Reading an antibody interface with a bacterial glyoxalase

An arginine on a strand of a bacterial glyoxalase stands out in the site considered here, a surface it shares with several acidic residues and a neighbouring loop. This glyoxalase is the target, and the binder is an antibody Fv. All the structures and binding effects described come from a predictive model, and none from a laboratory measurement.

Target sequence: MEKPHGKFVWNELNTRDVEGAKSFLSAALGWTFEAAPMPGFTYWIIKRGDERIGGIFDLNSDEGCKGVPEHWLTYIAVDDVDARLKVALSVGAKEGRPPQDIPGVGRMAVLQQPGGATIAWLTPKPI

Starting antibody: VH: QITLKESGPTLVKPTQTLTLTCTFSGFKLRPRYSYISWIRQPPGKALEWLALIFGEGSTRNNPSLKSRLTVTKDTSKNQVVLTMTNMDPVDTATYYCARGTINNSFGYWGQGTLVTVSS VL: DIQMTQSPSSLSTSVGDRVTITCRASQGINNSVAWYQQKPGKAPKLLIYEASNLESGVASRFSGSGSGTDFTFTISSLQPEDVATYFCQQTLTSLATFGQGTKLEIK

Folding the sequences together gives this model.
């Protein structure tokens, strides 16, 4: 198994208009969408054919995102989210979401780079 | 309209356990980013962060108090509960609950409840 | 733990004057500072987040600046209703820490 540390591994659209985004991406790129129901909202998995290539998160689904502009959130795989977040904070990152386990996916954190870009760390669950 | 309100006893004796409830409305405590923090303020002194809980149930406690603090939630009632053991007169303070966001600031606070710890 | 050292501890000045309050963080925290106003018997009110962003509904006479370790909160022209205690918070992490406060009075 290739070690994914340091690779971009997922892209997630963070939007306040999920249906508009799905309509646009379908028309522009031919992408399709698979529902992944969550408590209180639907997470949409972006598909290219049968390949799962990214996701759509509804920024309106969590008031903890009040005022956050729409953006694509890039997930970068890391060997240890907890250790890498500690390092990132020591070099000027801001903690957005401290590490949490996501069943079936892995362990993730969200942070802001010193220049303002929001990114996610992910330690994927072994296949 | 977003509101939070603290409720519980206003007087406890030393060594007793304090239980405070934060009841909120106008939002749901969602799994990814939103959290409720408990923050206290002794009379005339600085604010001190105590603990927090995220919507998915993970918690963080102030390290200097962590063995004394437990935070739980009841999602169906829009409630978060703070339990603090072995109360002492130095714990006399106004206790607040407040909503945190991804930027870690608190835009919404409860009115606070004064808890006096006295024999 | 990130300590926030605030100065001055109290300040007395006149209506219309410019007020300046500072916070220093014990380590670099980029722009991760919030500023609050607290009137006696009331909960804190958020004024400024991320060092310089004005919270919705807050008067434009309030402003903030700074990055790294040194942060400044300013009232451009003091009004009578601004009598309160003001304090900063590091927002780098969810483990919030607060400055000790500055009590602002009018002469």
């Amino acid at each position: 198994m290739e070690k994914p540390h340091g690779k971009f591994v997922w892209n997630e659209l963070n939007t306040r208009d999920v249906e508009g985004a799905k309509s646009f991406l379908s028309a522009a790129l031919g992408w399709t969408f698979e529902a992944a129901p969550m408590p209180g909202f639907t997470y949409w998995i972006i598909k290219r054919g049968d390949e799962r290539i990214g996701g759509i998160f509804d920024l309106n689904s969590d008031e903890g995102c009040k005022g956050v502009p729409e953006h694509w959130l890039t997930y970068i795989a890391v060997d240890d989210v907890d250790a890498r977040l500690k390092v990132a904070l020591s070099v000027g990152a801001k903690e957005g979401r401290p590490p949490q386990d996501i069943p079936g996916v892995g362990r993730m954190a969200v942070l802001q780079q010193p220049g303002g870009a929001t990114i996610a760390w992910l330690t994927p669950k072994p296949i | 309209q977003i509101t939070l309100k603290e409720s519980g006893p206003t007087l406890v004796k030393p060594t007793q356990t304090l239980t405070l409830t934060c009841t909120f409305s106008g939002f749901k405590l969602r799994p990814r980013y939103s959290y409720i923090s408990w923050i206290r303020q002794p009379p005339g002194k600085a604010l001190e962060w105590l603990a927090l809980i995220f919507g998915e149930g993970s918690t963080r406690n102030n390290p200097s108090l962590k063995s004394r603090l437990t935070v739980t939630k009841d999602t169906s009632k829009n409630q978060v509960v703070l339990t603090m053991t072995n109360m002492d007169p130095v714990d006399t303070a106004t206790y607040y609950c407040a909503r945190g966001t991804i930027n870690n600031s608190f835009g919404y606070w409860g009115q606070g409840t004064l808890v006096t710890v006295s024999s | 733990d990130i300590q926030m050292t605030q100065s001055p501890s109290s300040l007395s000045t006149s209506v219309g004057d410019r007020v300046t309050i500072t916070c220093r963080a014990s380590q670099g925290i980029n722009n991760s500072v919030a500023w609050y106003q607290q009137k006696p018997g009331k909960a804190p009110k958020l004024l400024i987040y991320e060092a310089s962003n004005l919270e919705s509904g807050v008067a434009s006479r309030f402003s903030g600046s700074g990055s790294g370790t040194d942060f400044t909160f300013t009232i451009s022209s003091l009004q009578p209703e601004d009598v309160a205690t003001y304090f900063c918070q590091q927002t780098l992490t969810s483990l919030a820490t607060f400055g000790q406060g500055t009590k602002l009075e009018i002469k």

The prefixes H: and L: mark the antibody's heavy and light chains, and residues without a prefix belong to the target. Numbering runs sequentially along each chain and follows no antibody scheme. Each design is compared with the parent sequence, meaning the best one so far.

The first design carries H:p.Arg32Gly in CDR-H1, and its interface with the target is predicted to bind far worse. In the parent sequence, H:Arg32 forms a salt bridge with target Glu12, rests against Phe57 and hydrogen-bonds through its backbone to Arg97. Glycine has no side chain to supply the charge or the packing, and it also loosens the backbone. The model cannot place this variant reliably, so those explanations are inferred from the parent structure. The arginine stays.

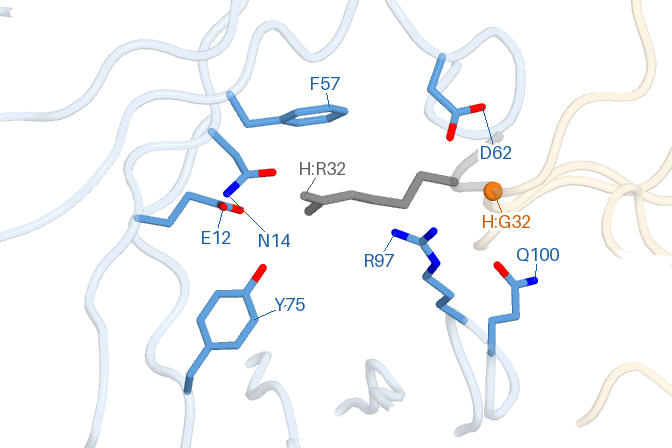
H:p.Arg32Gly near target Glu12, Phe57 and Arg97, with the old side chain in gray, the new residue in orange and the target residues in blue. Each close-up shows one of several predicted models, with close polar atoms joined by dashes; the text counts only contacts that most of the models share.

As a variant of the parent sequence, L:p.Ser32Glu in CDR-L1 is predicted to be about as effective a binder. The serine lies against target Lys94, and glutamate keeps that contact while adding a salt bridge. Lys94 already pairs with L:Glu50, however, so another carboxylate may gain little beyond what it pays to shed water. The mutation is not carried forward.

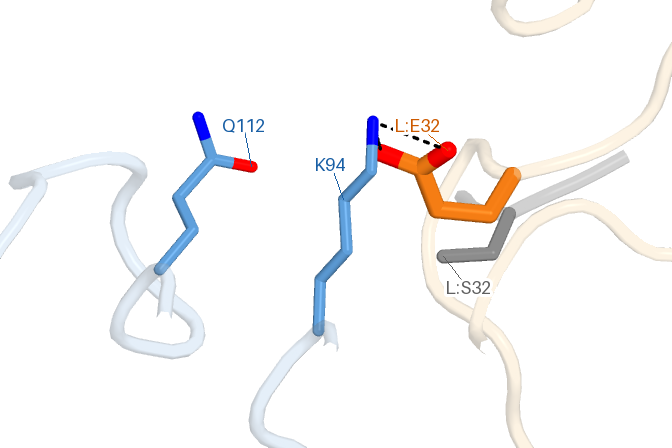
L:p.Ser32Glu beside target Lys94 and Gln112.

What H:p.Gly26Arg does in the model is leave binding about as it was. This CDR-H1 glycine only grazes target Glu63, and the arginine finds no lasting partner. A positive charge near an acidic loop looks attractive on paper, but a long, flexible side chain at the rim may simply stay in solvent. The parent sequence keeps glycine.

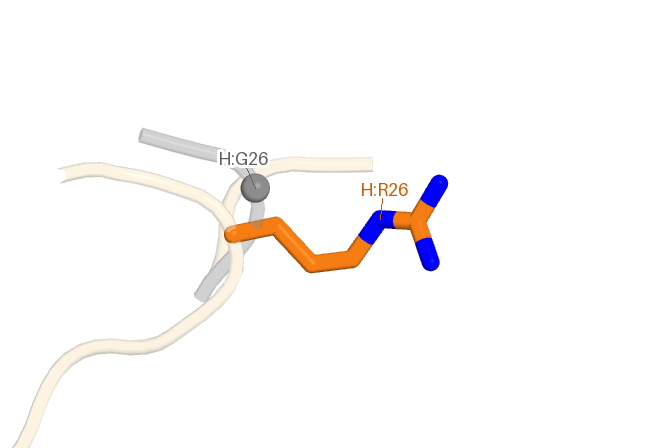
H:p.Gly26Arg, with no target residue near enough to be drawn.

After H:p.Phe54Glu in CDR-H2, predicted binding moves sharply downward relative to the parent sequence. The phenylalanine ring lies against target Arg97 and Pro98, whose flat guanidinium group and nonpolar ring both suit an aromatic partner. Glutamate could in principle pair with the arginine, but H:Glu56 already does so. The variant yields no trustworthy bound structure, and the likely reading is that extra charge cannot replace the lost packing surface. Phenylalanine is retained.

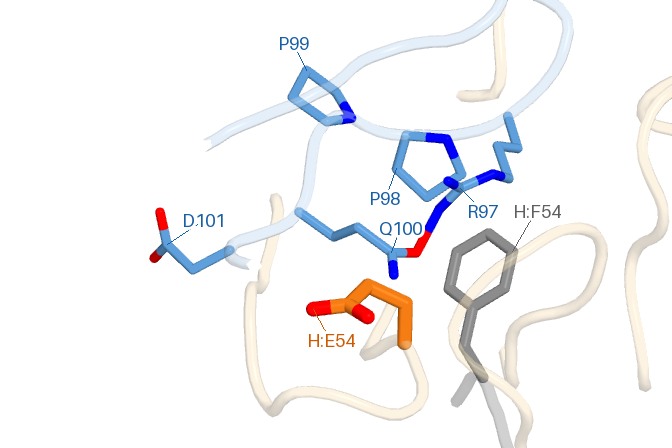
H:p.Phe54Glu against the target stretch from Arg97 to Asp101.

For the H:p.Ser34Thr design, the interface is predicted to bind better. This CDR-H1 serine hydrogen-bonds to target Asp62 through both its backbone and its side chain. Threonine preserves those bonds and adds one to the backbone of Gly64. Its branched side chain has less freedom to turn, which may hold the hydroxyl where it serves both partners. This design becomes the parent sequence.

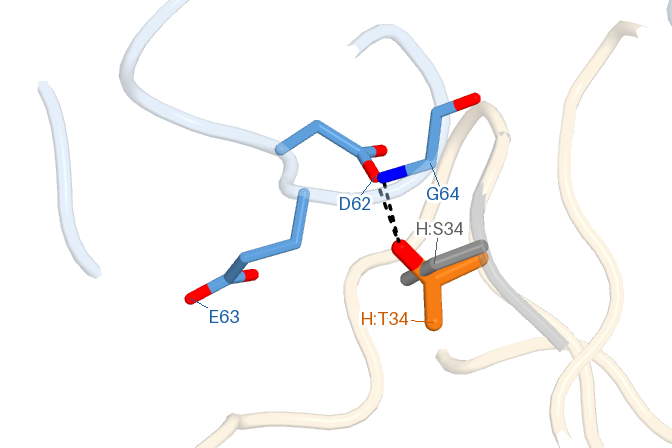
H:p.Ser34Thr beside target Asp62, Glu63 and Gly64.

Built on that parent, H:p.Phe27Asn is predicted to be a far weaker binder. The phenylalanine, early in CDR-H1, leans on target Glu63, and with asparagine there the model finds no dependable way to dock the antibody. That contact seems modest for so large a loss. An aromatic residue at this position often supports the fold of CDR-H1, so a small polar replacement may unsettle the whole loop, although the contacts do not show this. The mutation is dropped.

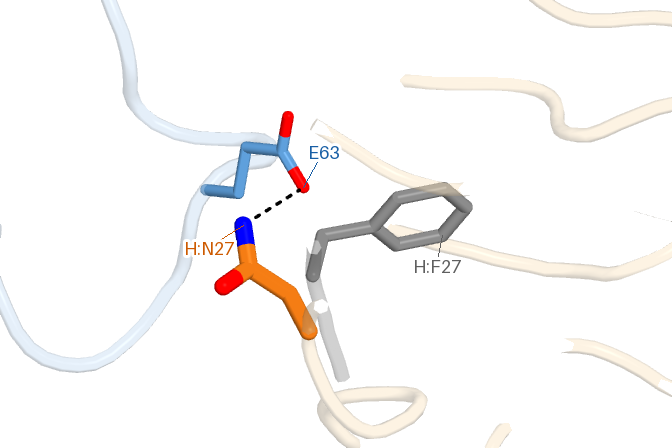
H:p.Phe27Asn next to target Glu63.

The computed effect of H:p.Pro31Gly, also in CDR-H1, is to boost binding. Proline makes a backbone hydrogen bond to target Arg97, whereas glycine only brushes Asp62, and H:Arg30 stops packing against Asp62 as well. The gains appear next door, where H:Arg32 now hydrogen-bonds to Tyr75 and lies against Arg97 and Met108. Releasing the proline's constraint on the backbone plausibly lets the antibody's arginine settle more fully into the site, a reminder to inspect a mutation's neighbours too. The glycine joins H:Thr34 in the parent sequence.

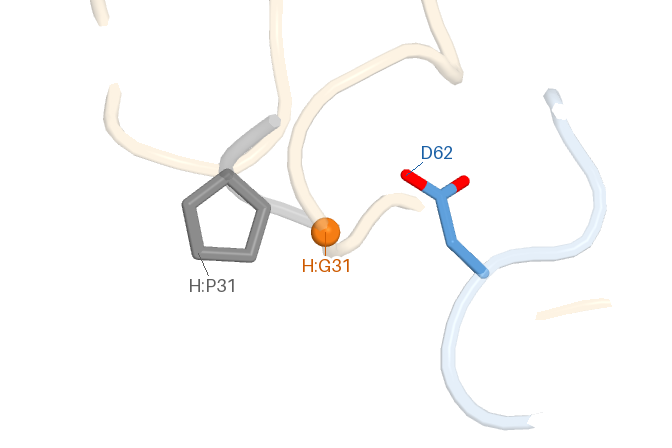
H:p.Pro31Gly near target Asp62.

With L:p.Thr93Arg in CDR-L3, modelled binding moves neither clearly up nor down. The threonine touches target Leu89 and Glu95, while arginine touches only Leu89 and forms no salt bridge with the glutamate. Glu95 is already held by H:Arg60 and L:Ser94, which may be why losing this contact matters so little. Threonine stays.

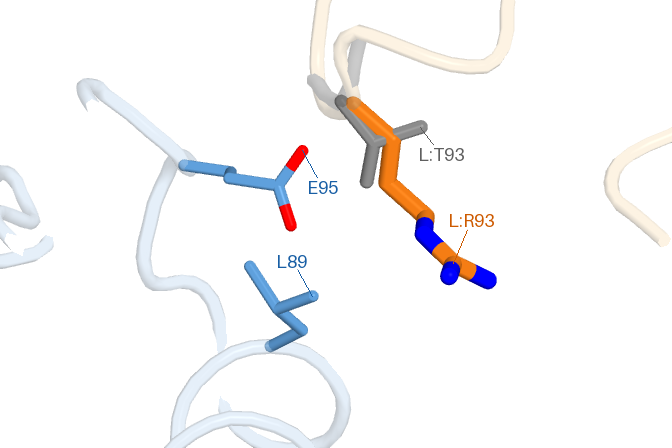
L:p.Thr93Arg with target Leu89 and Glu95.

For the H:p.Thr101Asn design, altered in CDR-H3, the interface is expected to bind better. Both side chains sit against target Gly64. The only new contact is nearby, where H:Arg99 now packs against Glu63, its salt-bridge partner. A small adjustment of CDR-H3 against the acidic loop is possible, but the contacts explain the gain only in part. The asparagine is carried forward with H:Gly31 and H:Thr34.

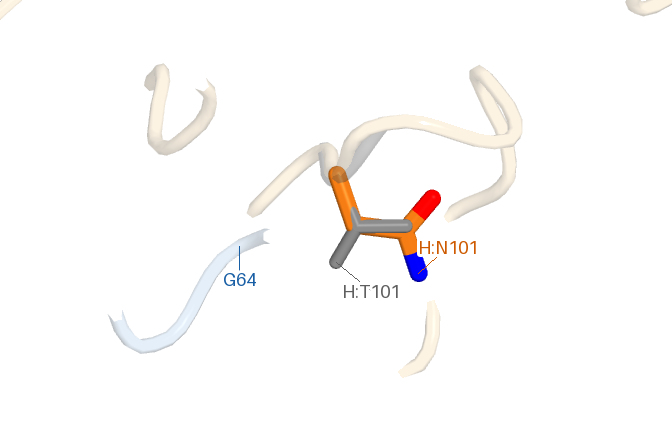
H:p.Thr101Asn beside target Gly64.

As a variant of this updated parent sequence, H:p.Arg32Phe is a far weaker binder in the prediction. The backbone hydrogen bonds to target Asp62 and Arg97 survive, and the ring finds target Gln100 and Ile102. Gone are the salt bridge to Glu12, the hydrogen bond to Tyr75 and the packing against Phe57, Arg97 and Met108. Elsewhere, H:Glu56 gains contact with Gln100 and L:Leu92 with Leu89, while H:Arg99 loses its packing against Glu63. The new contacts apparently cannot replace the arginine's charged tip, and the mutation is set aside.

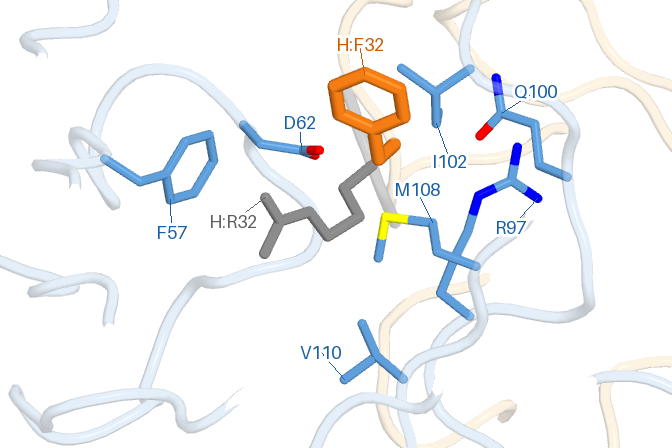
H:p.Arg32Phe among target Phe57, Arg97, Gln100, Ile102 and Met108.

What H:p.Arg32Trp does at the same position is greatly reduce predicted binding. The larger ring lies against target Met38, Phe41, Phe57 and Gln100, and the backbone bonds again persist. H:Arg30 gains a hydrogen bond to the backbone of Ser61 and H:Glu56 meets Gln100, while H:Arg99 again gives up its packing against Glu63. Tryptophan finds ample nonpolar surface but engages neither Glu12 nor Tyr75, which suggests that bulk is no substitute for those polar interactions. The parent sequence is unchanged.

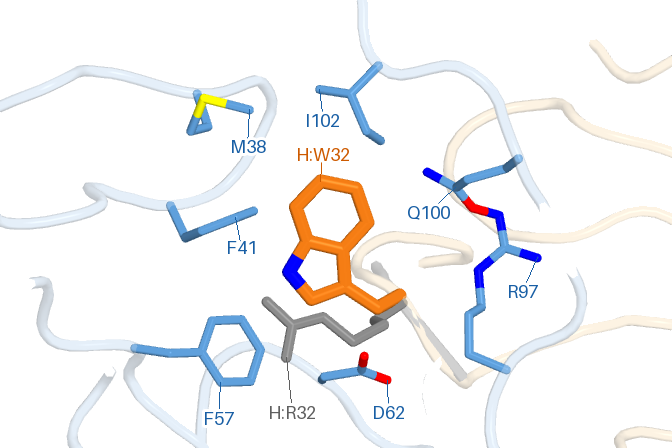
H:p.Arg32Trp among target Met38, Phe41, Phe57 and Gln100.

According to the model, binding after H:p.Asn103Phe stays roughly level with the parent sequence. This CDR-H3 asparagine makes only glancing contact with target Lys94, and phenylalanine settles against Val68 instead. The pairing is chemically reasonable, but a small hydrophobic contact may not repay leaving the rest of a ring exposed. Asparagine is kept.

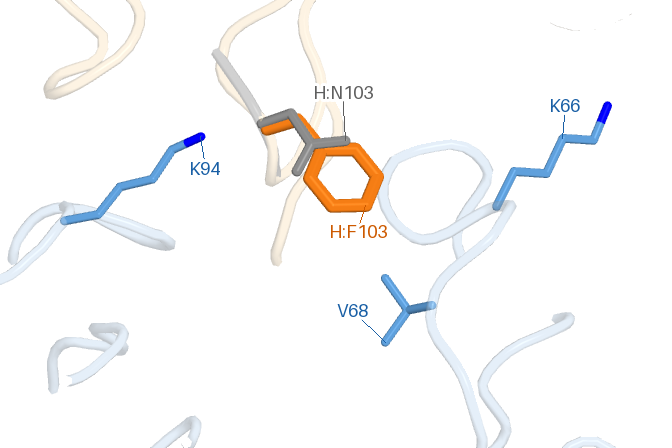
H:p.Asn103Phe near target Lys66, Val68 and Lys94.

For the H:p.Tyr33Leu design, the interface is predicted to bind far worse. This CDR-H1 tyrosine spans both parts of the site, touching target Asp62, Gly64 and Cys65 in the loop and Gly96, Arg97 and Val110 in the strands, while its backbone hydrogen-bonds to Asp62. No reliable complex emerges with leucine. Being shorter and branched, it probably cannot fill the space that the flat ring occupies. Tyrosine remains.

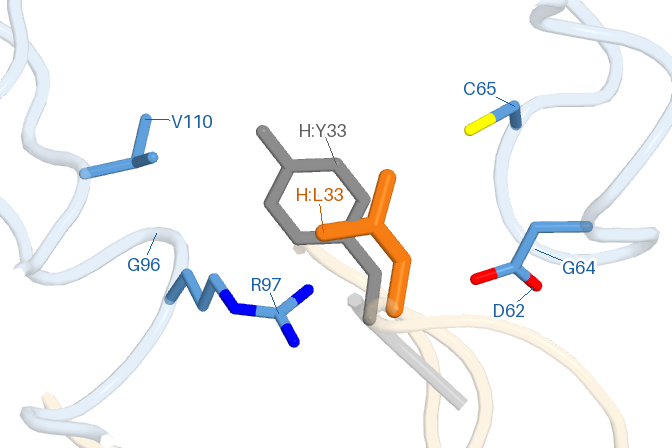
H:p.Tyr33Leu surrounded by target Asp62, Gly64, Cys65, Gly96, Arg97 and Val110.

Compared with the parent sequence, H:p.Arg32Ser is modelled as a far weaker binder. Serine keeps the backbone bond to target Asp62, touches Arg97 and hydrogen-bonds to Arg97 and Gln100, but it does not reach Glu12, Tyr75, Phe57 or Met108. The disturbance spreads to CDR-H2, where H:Phe54, H:Glu56 and H:Ser58 all lose their hold on Arg97. H:Glu56 turns to Gln100, and H:Arg30 bonds to the backbone of Ser61. Taken with the glycine, phenylalanine and tryptophan variants, this suggests that the position needs length and positive charge together. The mutation is not kept.

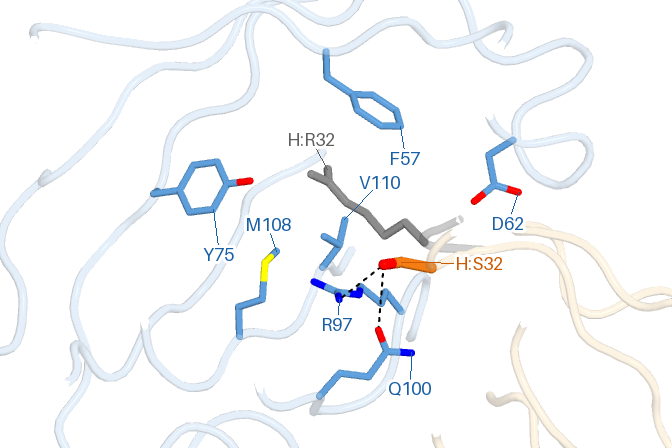
H:p.Arg32Ser among target Phe57, Asp62, Tyr75, Arg97 and Gln100.

The best design overall is H:p.Pro31Gly/p.Ser34Thr/p.Thr101Asn, with the light chain unchanged. It is predicted to bind far better than the starting antibody, and its interface is modelled with confidence.

Final antibody: VH: QITLKESGPTLVKPTQTLTLTCTFSGFKLRGRYTYISWIRQPPGKALEWLALIFGEGSTRNNPSLKSRLTVTKDTSKNQVVLTMTNMDPVDTATYYCARGNINNSFGYWGQGTLVTVSS VL: DIQMTQSPSSLSTSVGDRVTITCRASQGINNSVAWYQQKPGKAPKLLIYEASNLESGVASRFSGSGSGTDFTFTISSLQPEDVATYFCQQTLTSLATFGQGTKLEIK

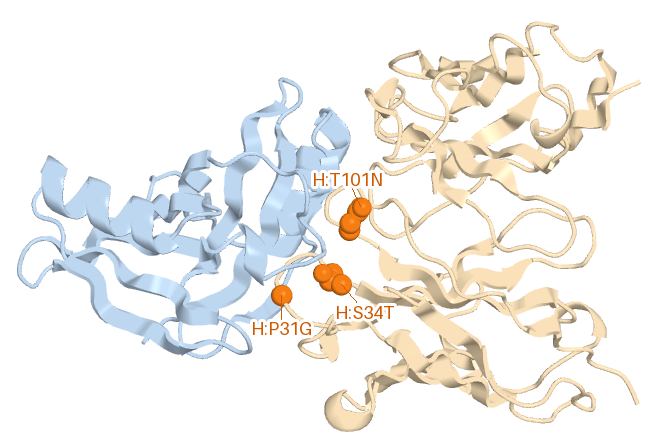
The whole final complex, with the target in pale blue, the antibody in pale orange and the changes H:p.Pro31Gly/p.Ser34Thr/p.Thr101Asn as orange spheres.

Against this target, the predictions favor an interface anchored by CDR-H1. H:Arg32 supplies a long, positive side chain that reaches Glu12 and Tyr75, and H:Tyr33 lays a broad ring between the loop and the strands. Aromatic residues are also favored at H:Phe27, against Glu63, and at H:Phe54, against Arg97 and Pro98. Around these anchors the preferred residues are modest in size: a flexible H:Gly31, a branched, hydroxyl-bearing H:Thr34 for Asp62 and Gly64, and a polar H:Asn101 beside Gly64.

Complementary charges complete the modelled interface, with H:Glu56 on Arg97, H:Arg60 on Glu95, H:Arg99 on Glu63 and L:Glu50 on Lys94, although no design mutates them. The predictions argue against trading H:Arg32 for either a small or an aromatic residue, and against replacing the aromatic anchors with smaller or polar ones. They show no clear reward for extra charge at H:Gly26, L:Ser32 or L:Thr93, or for extra bulk at H:Asn103, even where a new contact appears.